Interviewer: The target is alkylmercury lyase from Streptomyces, possibly one domain of it: MELVVLAVPDCPNAPAMLQRLEQVLPGSAASVDVRVISSEEEAARYGMHGSPTLLVNGADPFAPPRAAVSVSCRIYRDAGGRAAGAPSVQQLAAALQQARPTGG

The starting antibody Fv, numbered sequentially along each chain, is: VH: QVQLVQSGAEVKKPGASVKVSCKAFGYNFLELVIHWVRQAPGQGLEWVGWIRPFDPATKYAQKFQGRVTMTRDTSISTAYMELSRLRSDDTAVYYCARLNRRSPRGYLDVWGQGTMVTVSS VL: DIQMTQSPSSVSASVGDRVTIACRASQDISNYLNWYQQRPGKAPQLLIYAASSLQSGVPSRFSGSGSGTDFTLTINSLQPEDFATYYCQQSYSNPSTFGGGTKLEIK

Modelled complex:
């Protein structure tokens, strides 16, 4: 499973996403790569839908229905509709579980 | 053209501190982890820790907990390692090395030239 | 921590020889093993990553093999510039750890 966080320089919410991802990952040393996005051109190239964006195997698991490329701050919402700058630990855990091949 | 350039050799007395710098060229400093590895004269390579410049986040080998601090200055693409309460067995060449990312379990593809730190009374 | 054991600790060989260096991990590390070459007075340089993949610019006389716990670096037709110390390193878990090194000397 490949994890990449796309973020603009000095993004205030990207550290929280990185810390939460490290919290939900298995005890093995799973690596989360960071790609710094400095322009709308780079955002289009890498598929950033606001900062921060998580890509799991190249796909944004939190992409809205009409996902647009953006360098702007991204708003995430929990099950109760509460706005945040990054997904909750529970939301990240669910997204990573969905991306893993399931075994019996 | 990717390279890491380290600060010059240091001679220190026991009990002092040393701060070694590692300036990155040719890539986006924020994106990749920097490892610090040391090598005592005639000995093998010993991992000291790493810093992820973006956050920043750090991890230190247990042996160095409480004596090592890794920081960075993003405006000049430079990582630092500070080792305090120096002892004679801290005499070593200290290397910084860049982790090749994109792999969740990477490798150190670019190394600095090394900084000799000598601790003697 | 994962301990990495290299053998032999040193080897003497002649130009043209085939040399094999072993590295053993204290637990299964899949193929997350890297090999570095360090010439005297120089920083280490990456030779092989992921057990068997040659880094760009590394001569084809170097090869790596193995998975799990047992790994091998092989140098075919040894050249004068190959006299150096070789280190394996596991990249499976934190803390990343190195083998003790194998010094390759001219006979």

Where is the site?

Designer: It spans a target strand around Asp33 to Val36, the preceding loop and a helical face bearing Leu18 and Glu22. All structures and binding changes here are computed, not measured.

Interviewer: Heavy-chain Pro104, in CDR-H3, shares a backbone hydrogen bond with target Ser31. With p.Pro104Gly, which way would binding move?

Designer: Upward, the model predicts, making this the baseline. Gly104 only grazes target Met1 and Glu2, but heavy-chain Arg101 and Ser103 gain hydrogen bonds to target Ser31 and Glu2, respectively. Removing proline may let the loop settle differently.

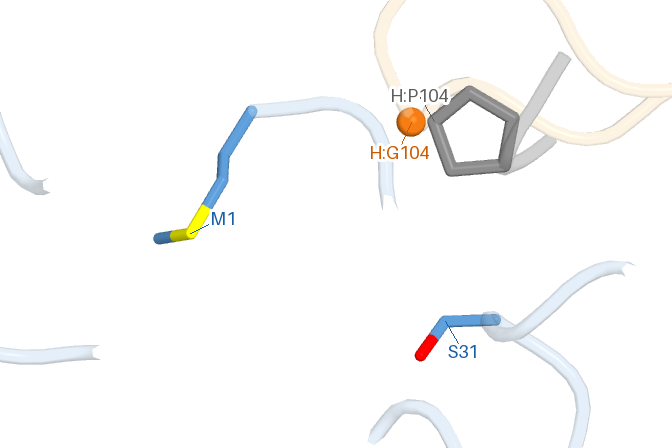
Heavy-chain p.Pro104Gly, with the old side chain gray, the new residue orange, and target Met1 and Ser31 blue. Only one of the repeated predictions is pictured each time, with dashes for its possible hydrogen bonds; the text follows the consensus of the predictions, so the two can differ.

Interviewer: Heavy-chain Arg105 has no steady contact, and light-chain Asn94 brushes target Ala29. Does heavy-chain p.Gly104Tyr/p.Arg105Ser with light-chain p.Asn94Tyr bind more or less avidly?

Designer: Far less, in the prediction. No reliable pose emerges, and no single mutation can be blamed.

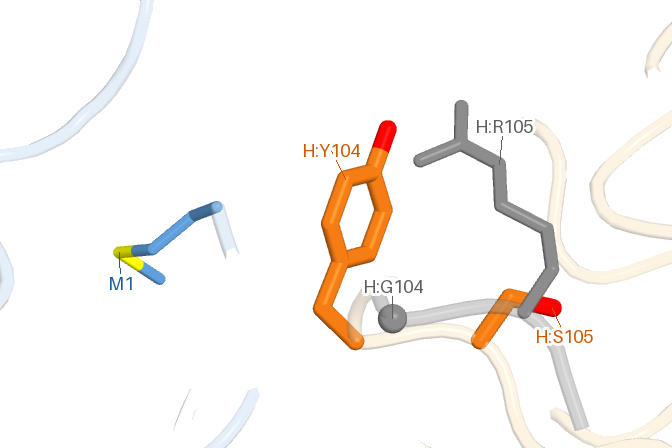
Heavy-chain p.Gly104Tyr/p.Arg105Ser with target Met1.

Interviewer: Heavy-chain Asp55 grazes the target helix, heavy-chain Arg101 salt-bridges target Asp33, and light-chain Ser93 rests against target Gly27. Is heavy-chain p.Asp55Ala/p.Arg101Phe with light-chain p.Ser93His tighter or looser?

Designer: Much looser, as modelled, with no dependable pose. Phenylalanine cannot replace arginine's salt bridge or its hydrogen bonds to the target backbone at Ala30 and Ser31, which may contribute.

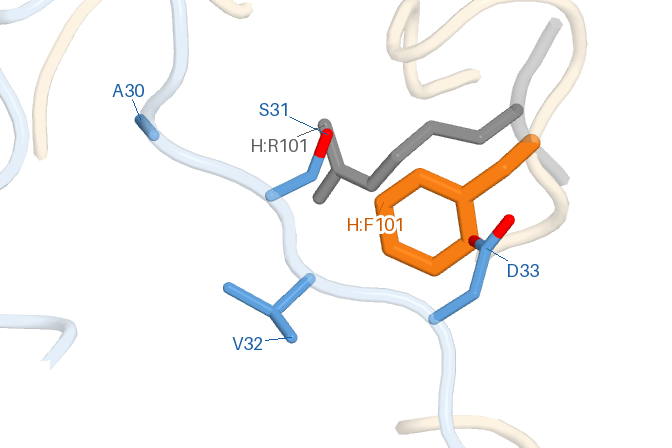
Heavy-chain p.Arg101Phe with target Ala30 through Asp33.

Interviewer: Heavy-chain Pro56, in CDR-H2, makes no lasting contact. Is p.Pro56Gly stronger than the baseline?

Designer: No, it is predicted weaker. Glycine makes none either. Heavy-chain Glu31 and Asp55 gain contacts, but the salt bridge to target Asp33 and hydrogen bond to target Glu2 disappear. Proline's stiffness may help position the interface.

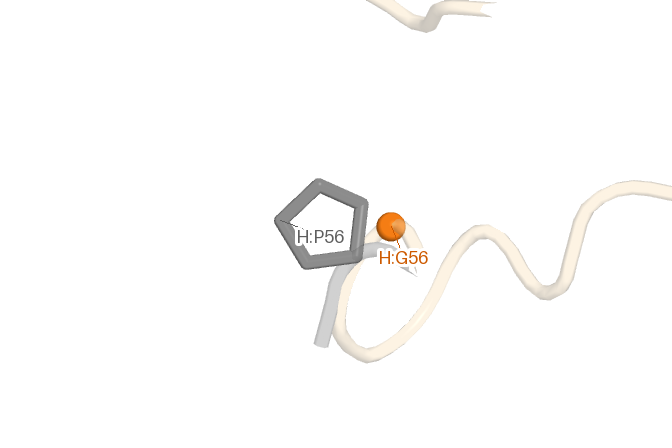
Heavy-chain p.Pro56Gly, with no target residue close enough to draw.

Interviewer: Heavy-chain Phe54 nestles against target Ala7, Ala14, Val34 and Val36. Where would heavy-chain p.Phe54Met/p.Ser103Phe with light-chain p.Ser93Gly move binding?

Designer: Downward, by the calculation. Met54 meets target Ala14, Leu18 and Val34, Phe103 and Gly93 merely skim the target, and heavy-chain Arg101 loses its hydrogen bond to target Ser31. Both altered packing and lost hydrogen bonds could matter.

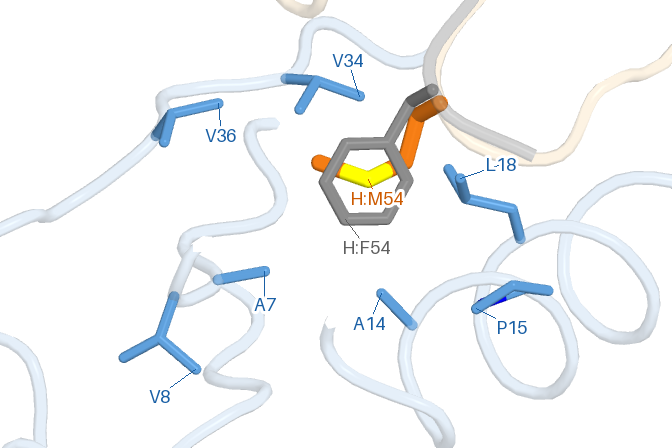
Heavy-chain p.Phe54Met with target residues including Ala7, Ala14, Leu18, Val34 and Val36.

Interviewer: Heavy-chain Glu31, in CDR-H1, lies against target Arg35 and Val36, hydrogen-bonding to the latter's backbone. Does p.Glu31Lys bind more or less avidly?

Designer: Far less, the model suggests, and its placement is uncertain. Lysine probably forfeits that bond while bringing positive charge beside target Arg35.

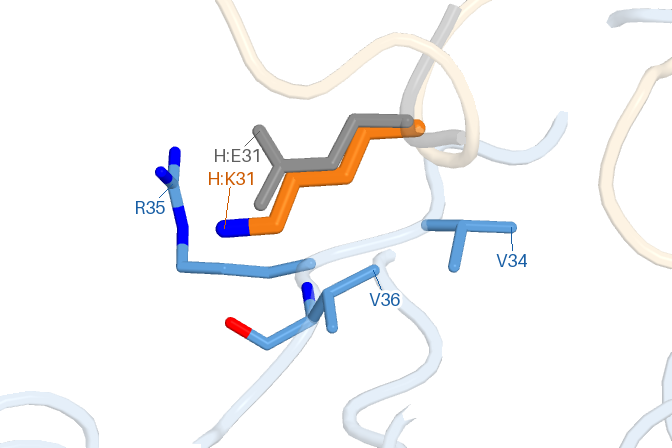
Heavy-chain p.Glu31Lys laid onto the baseline pose, with target Val34, Arg35 and Val36.

Interviewer: Heavy-chain Arg52 touches target Leu18 and salt-bridges Glu22. Is heavy-chain p.Arg52Leu/p.Phe54Trp/p.Arg101Ser tighter or looser?

Designer: Far looser by prediction, without a trustworthy pose. Removing both salt-bridging arginines could explain it, though tryptophan might also crowd the hydrophobic patch.

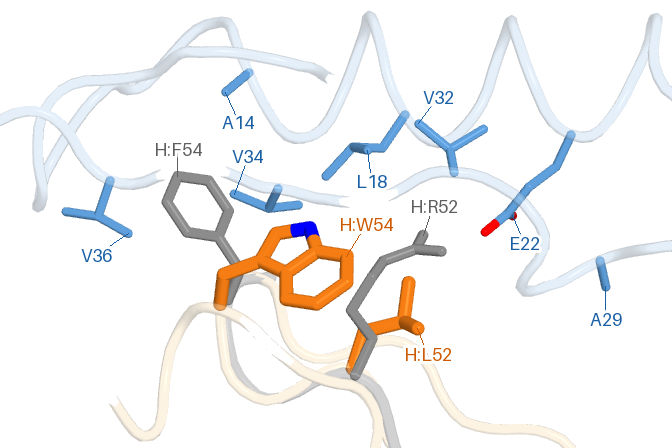
Heavy-chain p.Arg52Leu/p.Phe54Trp laid onto the baseline pose, with target residues including Leu18, Glu22 and Val34.

Interviewer: Heavy-chain Gly104 lightly touches target Met1 and Glu2. Is p.Gly104Lys stronger?

Designer: No, it is computed to be much weaker. Lysine may fit poorly in this version of the loop, but there is no reliable pose to show why.

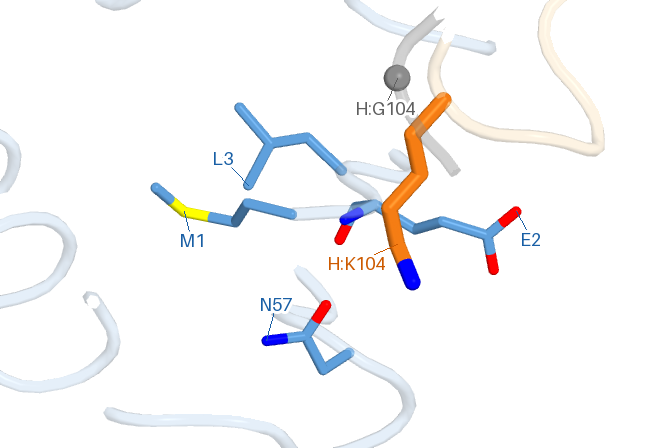
Heavy-chain p.Gly104Lys laid onto the baseline pose, with target Met1, Glu2, Leu3 and Asn57.

Interviewer: Heavy-chain Leu99, in CDR-H3, sits against target Ala30. Which way would p.Leu99Ile take binding?

Designer: Downward, in the model. Isoleucine loses that contact, although heavy-chain Glu31 gains a backbone hydrogen bond with target Val34. Branching nearer the backbone probably suits this spot less well.

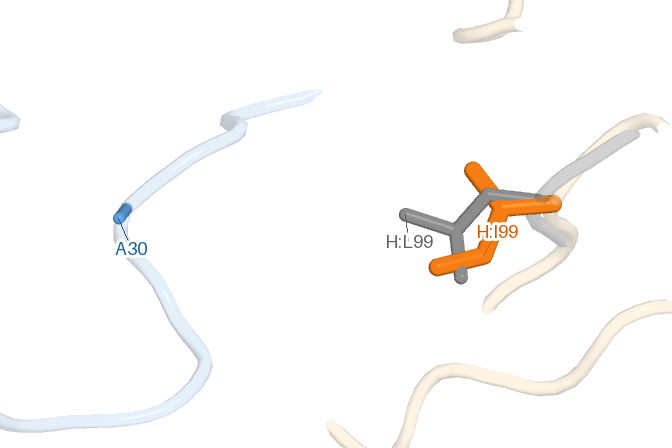
Heavy-chain p.Leu99Ile with target Ala30.

Interviewer: Heavy-chain Trp50, in CDR-H2, skims target Glu22 and Ala29. Does heavy-chain p.Trp50Ile/p.Arg101Pro/p.Ser103His bind more or less avidly?

Designer: Predicted binding falls sharply, leaving the pose unresolved. Proline removes arginine's polar side chain and may distort CDR-H3, but its effect is not isolated.

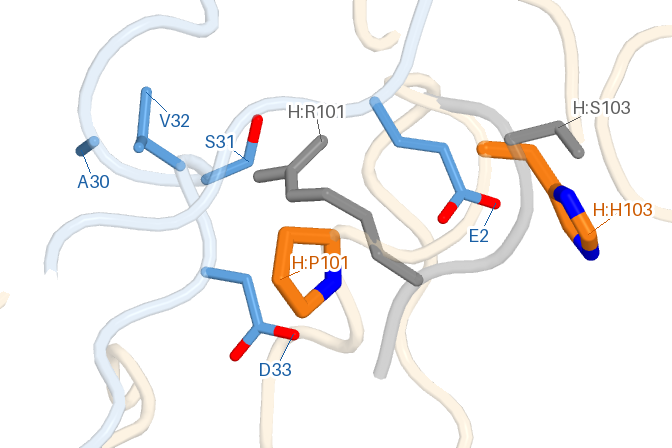
Heavy-chain p.Arg101Pro/p.Ser103His with target Glu2 and Ala30 through Asp33.

Interviewer: Heavy-chain Leu32 lacks steady contact, and heavy-chain Arg102 just reaches target Glu2. Is heavy-chain p.Glu31Ala/p.Leu32Asp/p.Arg102Lys tighter or looser?

Designer: Much looser, as computed, with no settled pose. Alanine cannot make glutamate's hydrogen bond, and the new aspartate might repel target Asp33.

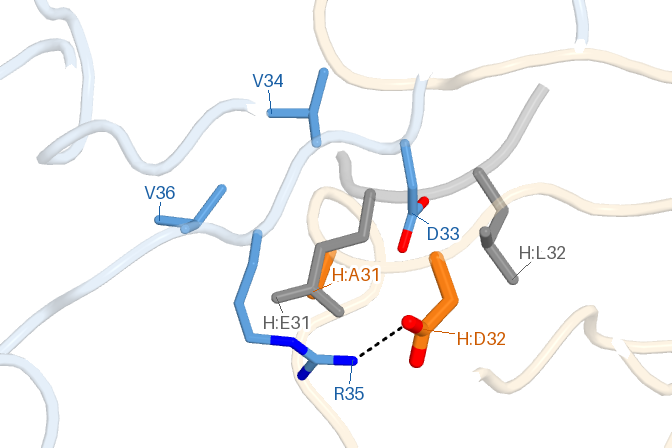
Heavy-chain p.Glu31Ala/p.Leu32Asp with target Asp33 through Val36.

Interviewer: Heavy-chain p.Glu31Asp/p.Arg101Lys/p.Gly104Pro keeps the charges facing target Arg35 and Asp33 and restores proline. Is this mutant stronger?

Designer: No, far weaker in the prediction, and not confidently placed. Side-chain reach and shape may matter beyond charge, though the returning proline confounds that reading.

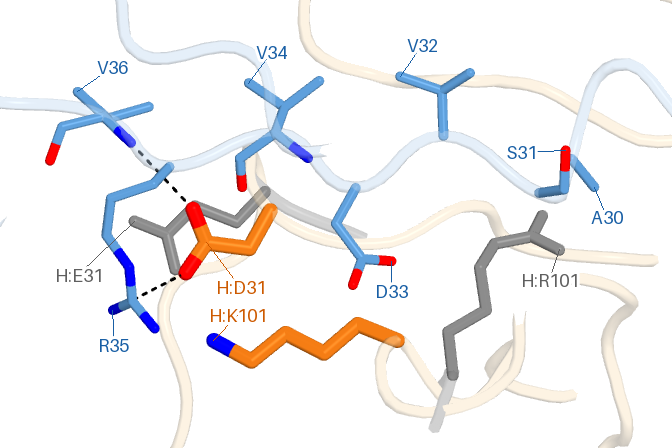
Heavy-chain p.Glu31Asp/p.Arg101Lys with target Ala30 through Val36.

Interviewer: Heavy-chain Leu30, in CDR-H1, leans on target Val36. Where would binding go with p.Leu30Phe?

Designer: Steeply downward, the model says. The ring may be too bulky, though no dependable pose confirms it.

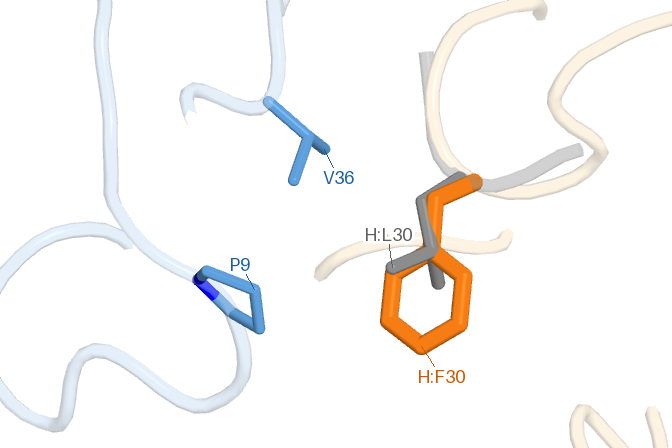
Heavy-chain p.Leu30Phe with target Pro9 and Val36.

Interviewer: Heavy-chain Leu32 has no regular target partner. Does p.Leu32Lys bind more or less avidly?

Designer: More avidly, by prediction, and it becomes the baseline. Lysine only brushes target Asp33, so charge attraction is plausible, although no salt bridge appears.

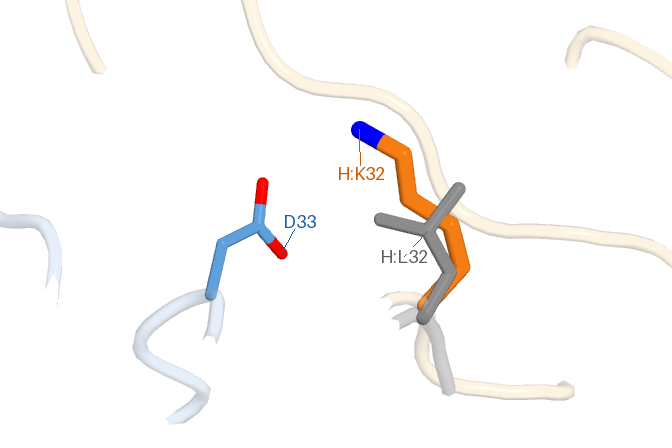
Heavy-chain p.Leu32Lys with target Asp33.

Interviewer: Neighbouring heavy-chain Val33 grazes target Ser31. Is p.Val33Ile tighter or looser?

Designer: Neither; modelled affinity roughly matches the baseline, so valine stays. Isoleucine makes the same glancing contact, its extra carbon apparently adding little.

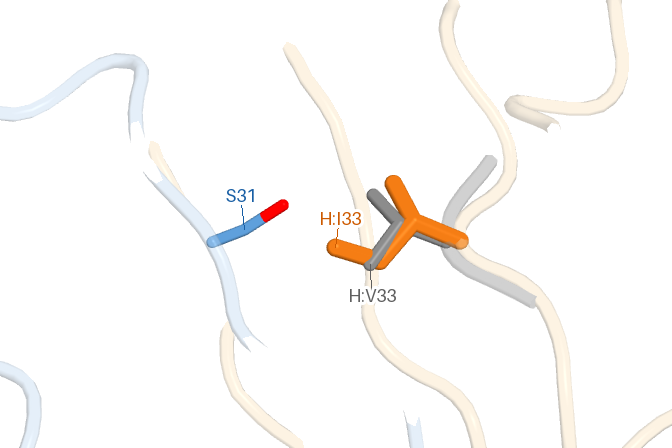
Heavy-chain p.Val33Ile with target Ser31.

Interviewer: In the heavy chain, Trp50 now skims target Glu22 and Ser31, Ser103's backbone hydrogen-bonds to target Glu2, and Gly104 brushes target Met1 and Glu2. Is p.Trp50Met/p.Ser103Arg/p.Gly104Arg stronger?

Designer: Yes, predicted stronger, and it becomes the baseline. Met50 grazes target Ala30, Arg103 keeps the backbone bond while packing against target Glu2, and Arg104 lies against target Leu3. The added packing may help, but no mutation earns sole credit. Since lysine alone at 104 fares badly, arginine's fit may depend on its shape or its companions.

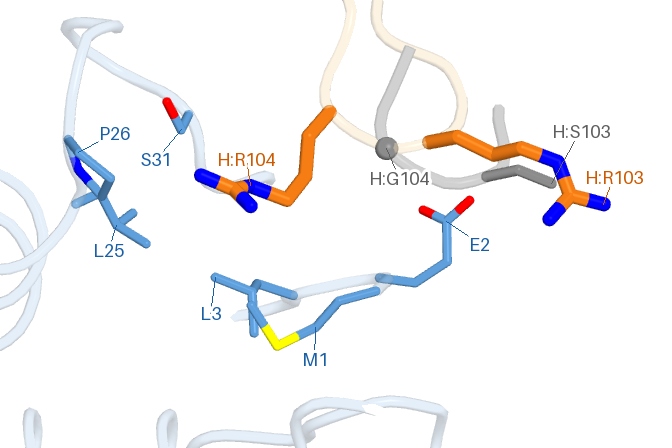
Heavy-chain p.Ser103Arg/p.Gly104Arg with target residues including Met1, Glu2 and Leu3.

Interviewer: Which design ranks highest overall?

Designer: The one carrying heavy-chain p.Leu32Lys/p.Trp50Met/p.Ser103Arg/p.Pro104Arg relative to the start. It is predicted to bind far better than the starting Fv, with moderate confidence in its interface: VH: QVQLVQSGAEVKKPGASVKVSCKAFGYNFLEKVIHWVRQAPGQGLEWVGMIRPFDPATKYAQKFQGRVTMTRDTSISTAYMELSRLRSDDTAVYYCARLNRRRRRGYLDVWGQGTMVTVSS VL: DIQMTQSPSSVSASVGDRVTIACRASQDISNYLNWYQQRPGKAPQLLIYAASSLQSGVPSRFSGSGSGTDFTLTINSLQPEDFATYYCQQSYSNPSTFGGGTKLEIK

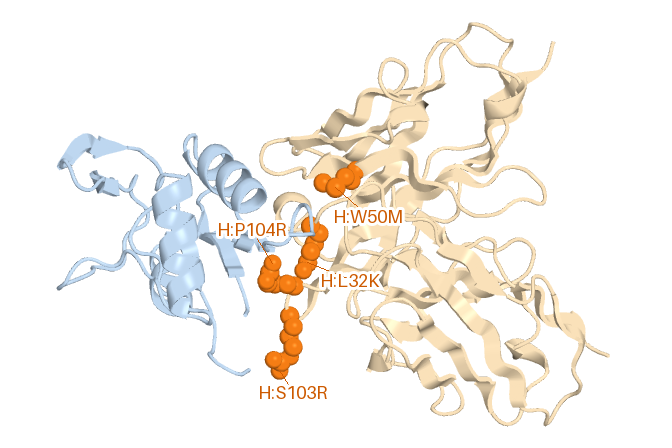
The final complex, with the target pale blue, the binder pale orange and side chains differing from the start as orange spheres.

Interviewer: What does this target want from a binder?

Designer: The predictions favor hydrophobic packing surrounded by well-placed polar groups. On the heavy chain, that means leucine at 30 against target Val36, phenylalanine at 54 between the target's helix and strands, and glutamate at 31 bonding to the strand backbone. Arginines at 52 and 101 pair with target Glu22 and Asp33, although positions 52, 54 and 101 change only alongside others.

They also favor heavy-chain Lys32, Pro56 and Leu99, plus Met50, Arg103 and Arg104 as a set. Light-chain Tyr92, Ser93 and Asn94 hold the target loop from Gly27 to Ala29, partly through backbone hydrogen bonds.

On the heavy chain, they disfavor phenylalanine at 30, lysine at 31, glycine at 56, isoleucine at 99, and proline or a lone change to lysine at 104.